The target is a Dabb family protein from Candidatus Manganitrophaceae bacterium.

Target sequence: MLKHIVIWQLKEAVEDRSYSENAHVLRETLESLVGKIPGLLKIEVGFDENAKDPDVVLYSELESWEALSVYKEHPDHQAVIPLVKTLCTARRVVDYEV

Starting minibinder: QRPFYLFRLPEGRIQAVILFRAPAGTSRRRIRRILRRRILRALRRAARRNGGREEADFLVNPDYRDDAIAAARSAGLRARLNPNGTITIVRRR

Predicted complex (target, then binder):
């Protein structure tokens, strides 16, 4: 099992929306991927709702390194990428097996 | 939750995000009716940012992708599925 963990910094005031509202949009779009992509076992998007400018984490579990490659190239994942680039910066990724 | 969210992408295109998720058991007809209304409203709002053009790239729940295309076409709109899974929807002039 592979853990794929991504952290982003949210951009300030995109479309005159709060950080919390933009984080919510991002969470709902990413979590809608659950059950759609072969080998994606779990996806969870989190942020500190009490912070003014929270970072956003995507925590995911995949069956294998091959499943991670399938996930990265999947159309449903690709569809979310422009939104992520619009709302987020400072992307950091950690991948590891357990 | 808003009925849609508009974002200007780096290339200048307008993206419309519809987060709608229906309760279990909701008919496809009702889902399409809701999507049709939200698509039309999003296009009208996008036109304000888009020189009067009713055009946007739509990101919807993947379960409703086909329904969104059908809903747009039932409203007389052009709808094209993009390689990345978004839907370009345009009102023909």
């Amino acid at each position: 099992m592979l853990k794929h963990i991504v952290i982003w910094q949210l951009k300030e005031a995109v479309e005159d929306r709060s950080y919390s509202e933009n984080a919510h949009v991002l969470r709902e779009t990413l979590e809608s991927l659950v059950g759609k992509i072969p080998g994606l076992l779990k996806i969870e998007v989190g942020f500190d709702e009490n912070a003014k400018d929270p970072d956003v984490v995507l925590y995911s579990e995949l069956e294998s390194w091959e499943a991670l490659s399938v996930y990265k190239e999947h159309p449903d994942h690709q569809a979310v990428i422009p939104l992520v680039k619009t709302l987020c910066t400072a992307r950091r990724v950690v991948d590891y097996e357990v | 939750q808003r009925p849609f969210y508009l974002f200007r992408l780096p290339e200048g295109r307008i993206q419309a995000v519809i987060l709608f998720r229906a309760p279990a058991g909701t008919s496809r007809r009702r889902i399409r009716r809701i999507l049709r209304r939200r698509i039309l409203r999003a296009l009208r709002r996008a036109a304000r940012r888009n020189g009067g053009r009713e055009e946007a790239d739509f990101l919807v729940n993947p379960d409703y992708r086909d329904d969104a295309i059908a809903a747009a076409r039932s409203a007389g709109l052009r709808a094209r599925l993009n390689p990345n899974g978004t839907i370009t929807i345009v009102r023909r002039r």

Every structure and every change in binding described here is computed, not measured.

The first step puts aspartate in place of Phe7, arginine in place of Leu19 and leucine in place of Arg65, and the prediction leaves the binder holding the target far less tightly. In the starting design, Phe7 on the first strand lies against the target's Glu15, Arg17, Val25, Leu83, Thr86 and Leu87. The binder's Leu19 meets target Val25 and Glu28, and its Arg65 pairs with target Asp76. The variant cannot be placed reliably. Bringing charges onto nonpolar surface and removing a salt bridge could both hurt, but their effects cannot be separated. The starting design remains the incumbent, the best so far and the basis for the next step.

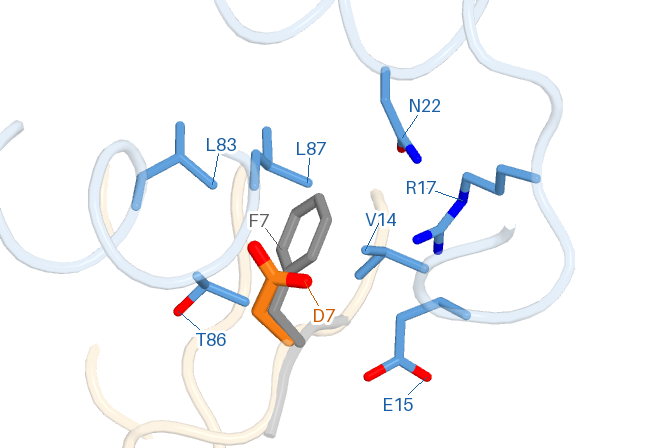
Aspartate in place of Phe7, overlaid on the earlier pose, with the old side chain gray, the new one orange, and target Val14, Glu15, Arg17, Asn22, Leu83, Thr86 and Leu87 blue. These views use one predicted model apiece and draw its polar contacts as dashes; the description keeps to bonds found in a majority of the models.

What is modeled next is lysine in place of Leu6, and it appears to impair binding severely. This first-strand residue hydrogen-bonds to target Arg17 through the backbone, which lysine could also do, yet the variant has no dependable pose. The contacts do not explain the loss, and leucine stays.

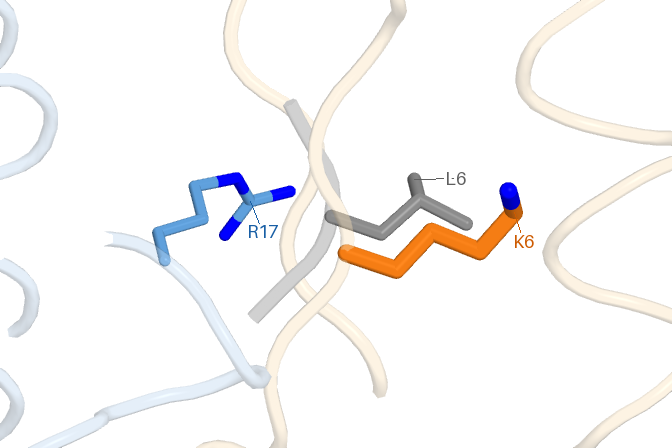
Lysine in place of Leu6, overlaid on the earlier pose beside target Arg17.

When it comes to histidine in place of Arg2, valine in place of Tyr5 and leucine in place of Arg21, predicted binding gets worse. In the incumbent, Arg2 forms a salt bridge with target Glu21, Tyr5 rests on target Arg17, Glu21 and Val25, and Arg21 grazes target Ser32. Where the variant sits is uncertain. Losing the aromatic ring is one plausible cause among several, and all three edits are dropped.

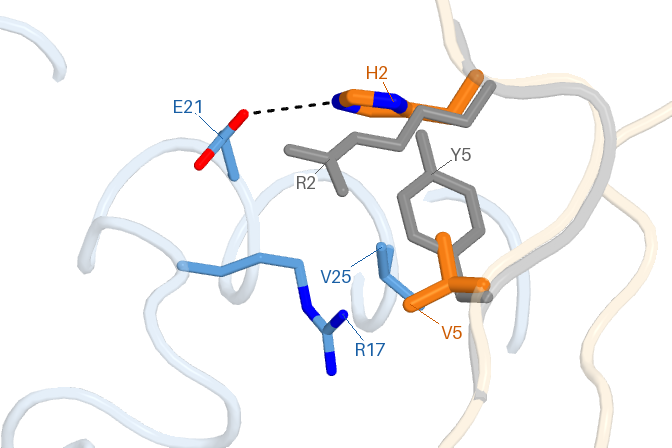
Valine in place of Tyr5 and histidine in place of Arg2, with target Arg17, Glu21 and Val25.

Isoleucine in place of Tyr5 is expected to leave the binder binding far less tightly. This time the first-strand tyrosine changes alone, and again no trustworthy pose emerges. A short, branched side chain presumably cannot cover target Arg17, Glu21 and Val25 as a flat ring does. The incumbent keeps its tyrosine.

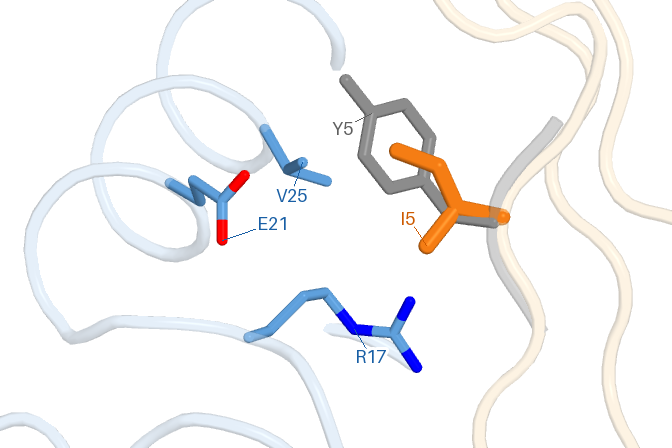
Isoleucine in place of Tyr5, with target Arg17, Glu21 and Val25.

The edit modeled in this step is leucine in place of Gln15, and it appears to enhance binding. From the second strand, glutamine only brushes target Ala79, Pro82 and Leu83, whereas leucine settles against Leu83. This nonpolar patch offers an amide little to bond with, so a hydrocarbon side chain likely suits it better. Leu15 joins the incumbent.

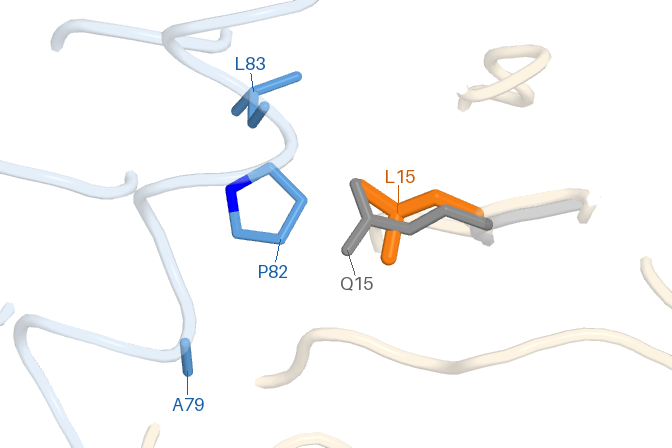
Leucine in place of Gln15, with target Ala79, Pro82 and Leu83.

Now, with tyrosine in place of Leu59, computed binding gets much worse. The leucine, on the third strand, fits against target Thr29 and Ala79, which lie on two helical stretches. With tyrosine, no clear binding arrangement is found. The space between them may be too confined for a rigid ring with a polar tip, and the edit is discarded.

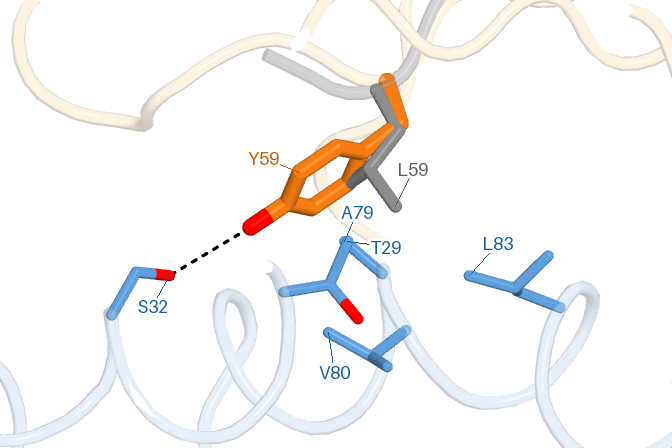
Tyrosine in place of Leu59, with target Thr29, Ser32, Ala79, Val80 and Leu83.

Glycine in place of Val17 leaves the binder with a far weaker predicted hold. Valine reaches from the second strand to target Leu83, and the variant's position is unresolved. Glycine has no side chain to make that contact and also tends to destabilize strands, so either effect could contribute. Val17 is retained.

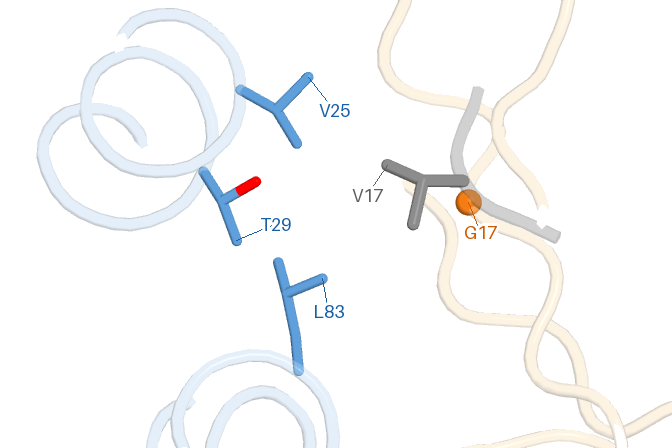
Glycine in place of Val17, with target Val25, Thr29 and Leu83.

What is modeled in this case is tyrosine in place of Leu6, and it appears to impair binding. The backbone hydrogen bond to target Arg17 survives, and the ring adds packing against target Glu15. These contacts give no reason for the decline, a reminder that touching more of the target need not help. The incumbent is unchanged.

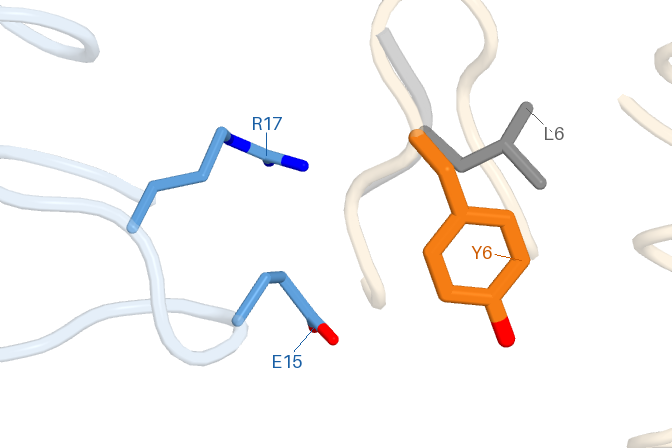
Tyrosine in place of Leu6, with target Glu15 and Arg17.

As for threonine in place of Leu9, predicted binding gets better. Leucine on the first strand leans on target Pro82, while threonine only skims target Thr86. Nearby, however, the binder's Pro10 now meets target Lys85 and Thr86, and its Leu15 takes up the contact with Pro82. The smaller residue may let its neighbors settle closer. Thr9 is carried forward.

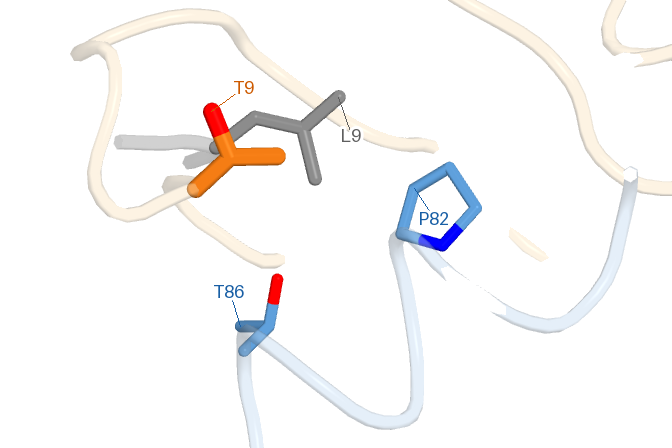
Threonine in place of Leu9, with target Pro82 and Thr86.

Together, proline in place of Arg2, alanine in place of Asn61 and threonine in place of Val90 are predicted to leave the binder binding more tightly. The incumbent's Arg2, in a loop, pairs with target Asp16 and Glu21 but sits near the like charge of target Arg17. Proline scarcely reaches Glu21, and binder positions 61 and 90 make no lasting target contact before or after. Meanwhile, Phe7 gains target Val14 and recovers its contact with target Glu15, to which the binder's Arg8 regains a backbone hydrogen bond. The first strand may be better seated, though no single edit can be credited. All three enter the incumbent.

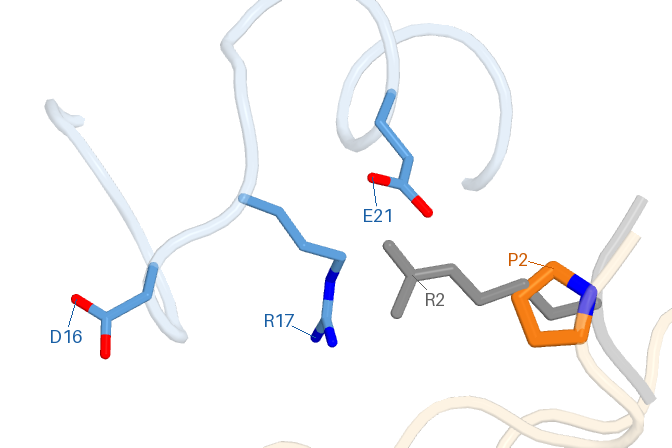
Proline in place of Arg2, with target Asp16, Arg17 and Glu21.

Modeled here are serine in place of Glu11 and methionine in place of Leu59, and they appear to impair binding greatly. Serine gives up a faint loop contact with target Lys85. Methionine keeps leucine's contacts with target Thr29 and Leu83 but misses Ala79. Elsewhere, the binder's Phe7, Val17 and Pro62 lose target Val14, Leu83 and Lys36, respectively. A poorer fit at position 59 might unsettle the wider interface, although the serine could share the blame. Neither is kept.

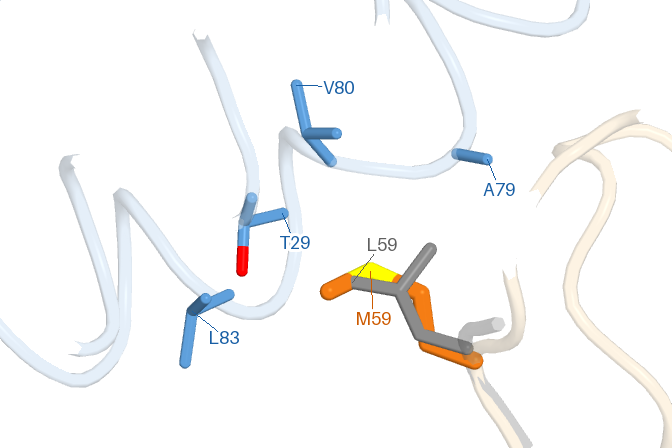
Methionine in place of Leu59, with target Thr29, Ala79, Val80 and Leu83.

When it comes to phenylalanine in place of Tyr5, leucine in place of Asn84 and glutamate in place of Gly85, computed binding gets far worse. Phenylalanine still covers target Arg17 and Val25 but no longer Glu21. Leucine preserves the backbone hydrogen bond to target Ala79 while trading Gln78 for Pro82, and glutamate presses on target Pro75, Gln78 and Ala79, where glycine made little contact. The missing hydroxyl or a partly buried charge could be costly, but this step isolates neither. The incumbent stands.

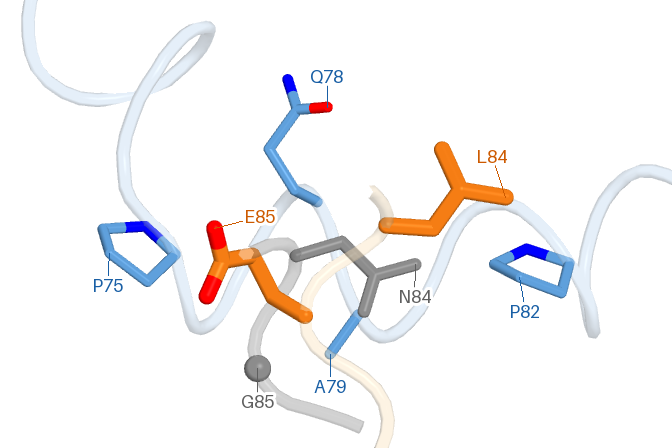
Leucine in place of Asn84 and glutamate in place of Gly85, with target Pro75, Gln78, Ala79 and Pro82.

Serine in place of Pro23 and arginine in place of Leu81 are expected to tighten the binder's hold. Loop position 23 has no persistent target contact in either form. On the fourth strand, arginine just reaches target Pro75, which leucine did not. So light a touch does not account for the gain, which may arise within the binder itself. Both edits are adopted.

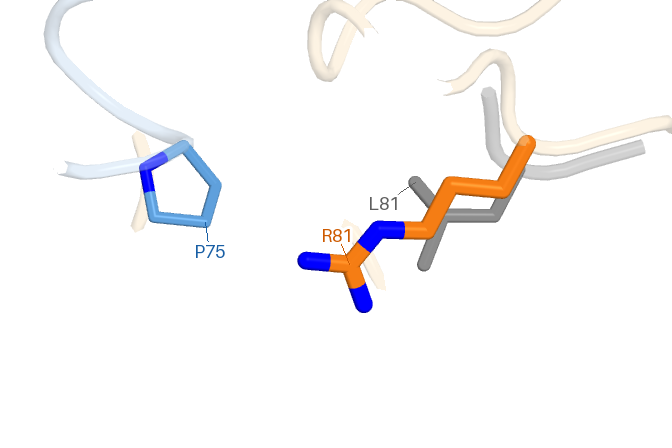
Arginine in place of Leu81, with target Pro75.

This step models histidine in place of Arg21 and glutamate in place of Asp63, and the pair appears to impair binding. Both loop residues form salt bridges in the incumbent, Arg21 with target Glu28 and Asp63 with target Lys36. Glutamate keeps its bridge and adds packing on the lysine, but the shorter, mostly neutral histidine hardly reaches Glu28. The broken bridge is the likelier cause, though it is not tested alone. Both edits are set aside.

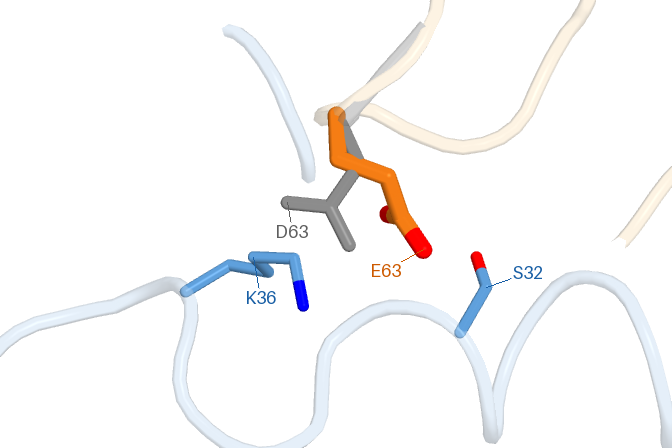
Glutamate in place of Asp63, with target Ser32 and Lys36.

Now, for tryptophan in place of Tyr5, predicted binding gets much worse. The larger ring retains target Arg17 and Val25 and adds Glu21. However, the binder's Phe7 loses target Val14, its Pro62 loses target Lys36, and its Arg49 comes near the positive charge of target Arg17. Making room for tryptophan seems to shift the binder at the expense of other contacts. Tyrosine stays.

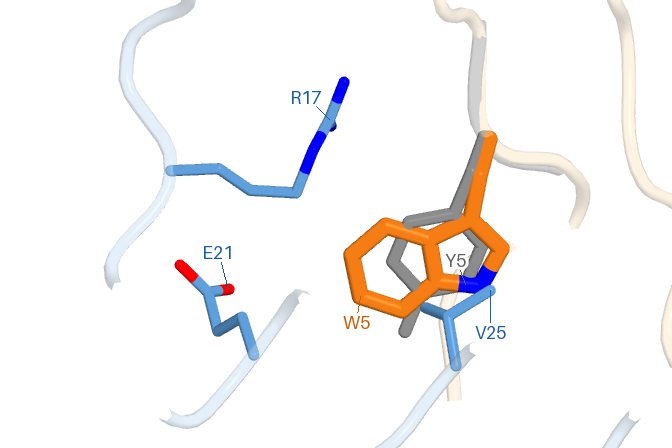
Tryptophan in place of Tyr5, with target Arg17, Glu21 and Val25.

Isoleucine in place of Arg8 and phenylalanine in place of Gly85 are predicted to leave the binder binding about as tightly. The new ring on the fifth strand lies against target Pro75, Gln78 and Ala79. On the first strand, isoleucine only grazes target Thr86, the backbone bond to target Glu15 disappears, and Phe7 loses target Val14 and Glu15. A gain in one region may offset a loss in the other, and the incumbent is retained.

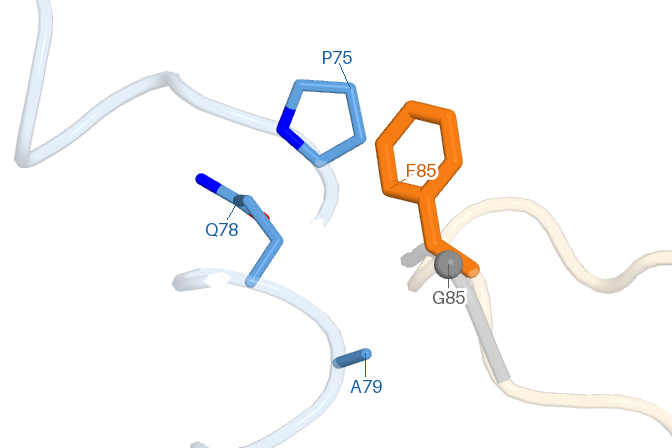
Phenylalanine in place of Gly85, with target Pro75, Gln78 and Ala79.

What is modeled now is valine in place of Ala16, and it appears to impair binding sharply. Neither residue makes steady contact with the target from this second-strand position. Although the neighboring Val17 gains target Val25, Phe7 loses target Val14 and Glu15, and Arg8 loses its backbone bond to that glutamate. Extra bulk within the binder may displace the first strand. Alanine is kept.

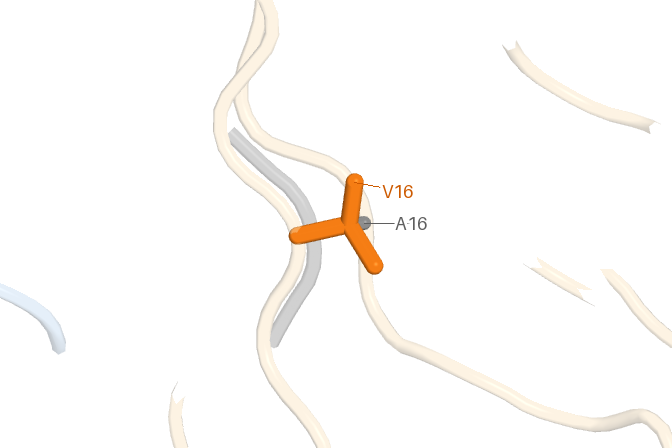
Valine in place of Ala16, with no target residue near enough to draw.

With leucine in place of Tyr5, computed binding gets far worse. Leucine touches target Arg17 and Val25 just as tyrosine does, so the partners alone do not explain the drop. Taken with the other edits here, it suggests a need for tyrosine's particular combination of size, flatness and polar tip. The incumbent holds.

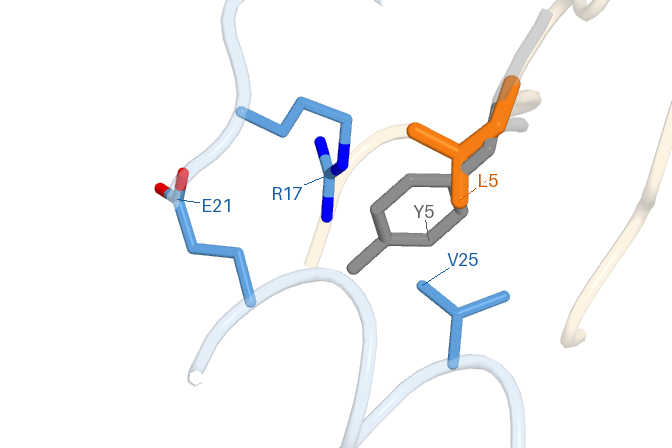
Leucine in place of Tyr5, with target Arg17, Glu21 and Val25.

Tyrosine in place of Phe7 and leucine in place of Arg81 are expected to leave binding about as tight as before. Tyrosine keeps all of phenylalanine's partners and adds a hydrogen bond to target Asn22, while the binder's Val17 gains target Val25. Restoring leucine removes the light touch on target Pro75. The edits may each be neutral or may cancel, and neither is carried forward.

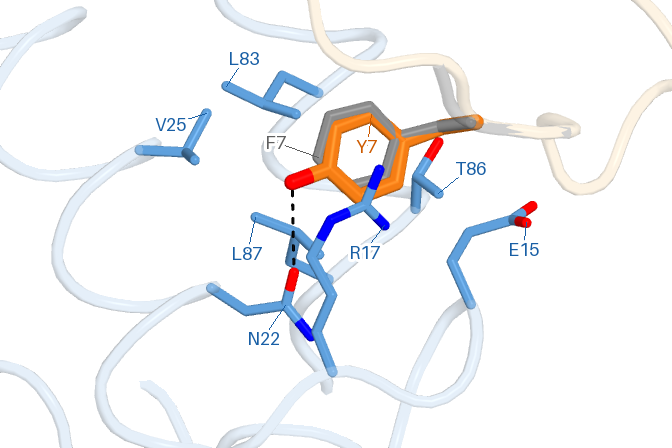
Tyrosine in place of Phe7, with target Glu15, Arg17, Asn22, Val25, Leu83, Thr86 and Leu87.

The best design overall is the remaining incumbent, which is predicted to bind far better than the start and has a confidently modeled interface. Its new residues are Pro2, Thr9, Leu15, Ser23, Ala61, Arg81 and Thr90.

Final minibinder: QPPFYLFRTPEGRILAVILFRASAGTSRRRIRRILRRRILRALRRAARRNGGREEADFLVAPDYRDDAIAAARSAGLRARRNPNGTITITRRR

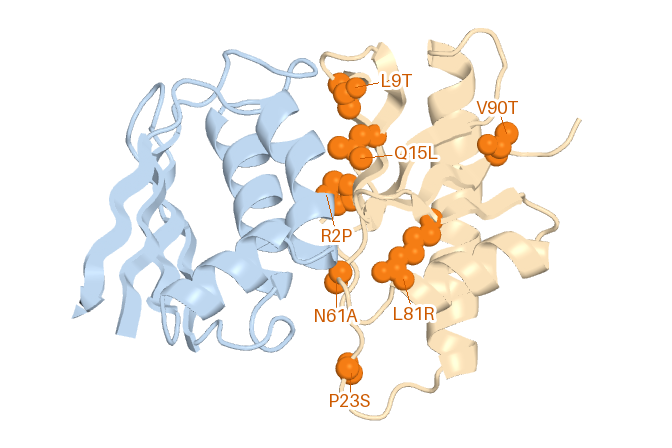
The whole final complex, with the target pale blue, the binder pale orange and the side chains that differ from the start as orange spheres.

Against this target, the predictions favor a first strand held by backbone hydrogen bonds from binder positions 6 and 8 to target Arg17 and Glu15. That strand does best with tyrosine at 5, over target Arg17 and Val25, and leucine at 6. Position 7 suits phenylalanine, or possibly tyrosine, among target Val14, Val25, Leu83 and Leu87. Threonine is preferred to leucine at 9, apparently letting the binder's Pro10 reach the target.

The predictions also favor moderately sized nonpolar side chains around target Leu83, namely leucine at binder positions 15 and 59 and valine at 17. Around this center, the best design keeps a backbone bond from Asn84 to target Ala79, along with salt bridges from its Arg21, Arg49, Asp63 and Arg65 to target Glu28, Glu15, Lys36 and Asp76, respectively.

Single edits argue against replacing the binder's Tyr5 or Leu6, enlarging Ala16, stripping the side chain from Val17 or putting tyrosine at 59. Combined edits suggest, less firmly, avoiding charges at 7 and 19, methionine at 59 and loss of the arginine at 21. An added contact is not enough by itself, since the modeled gains tend to come where the rest of the interface stays in place.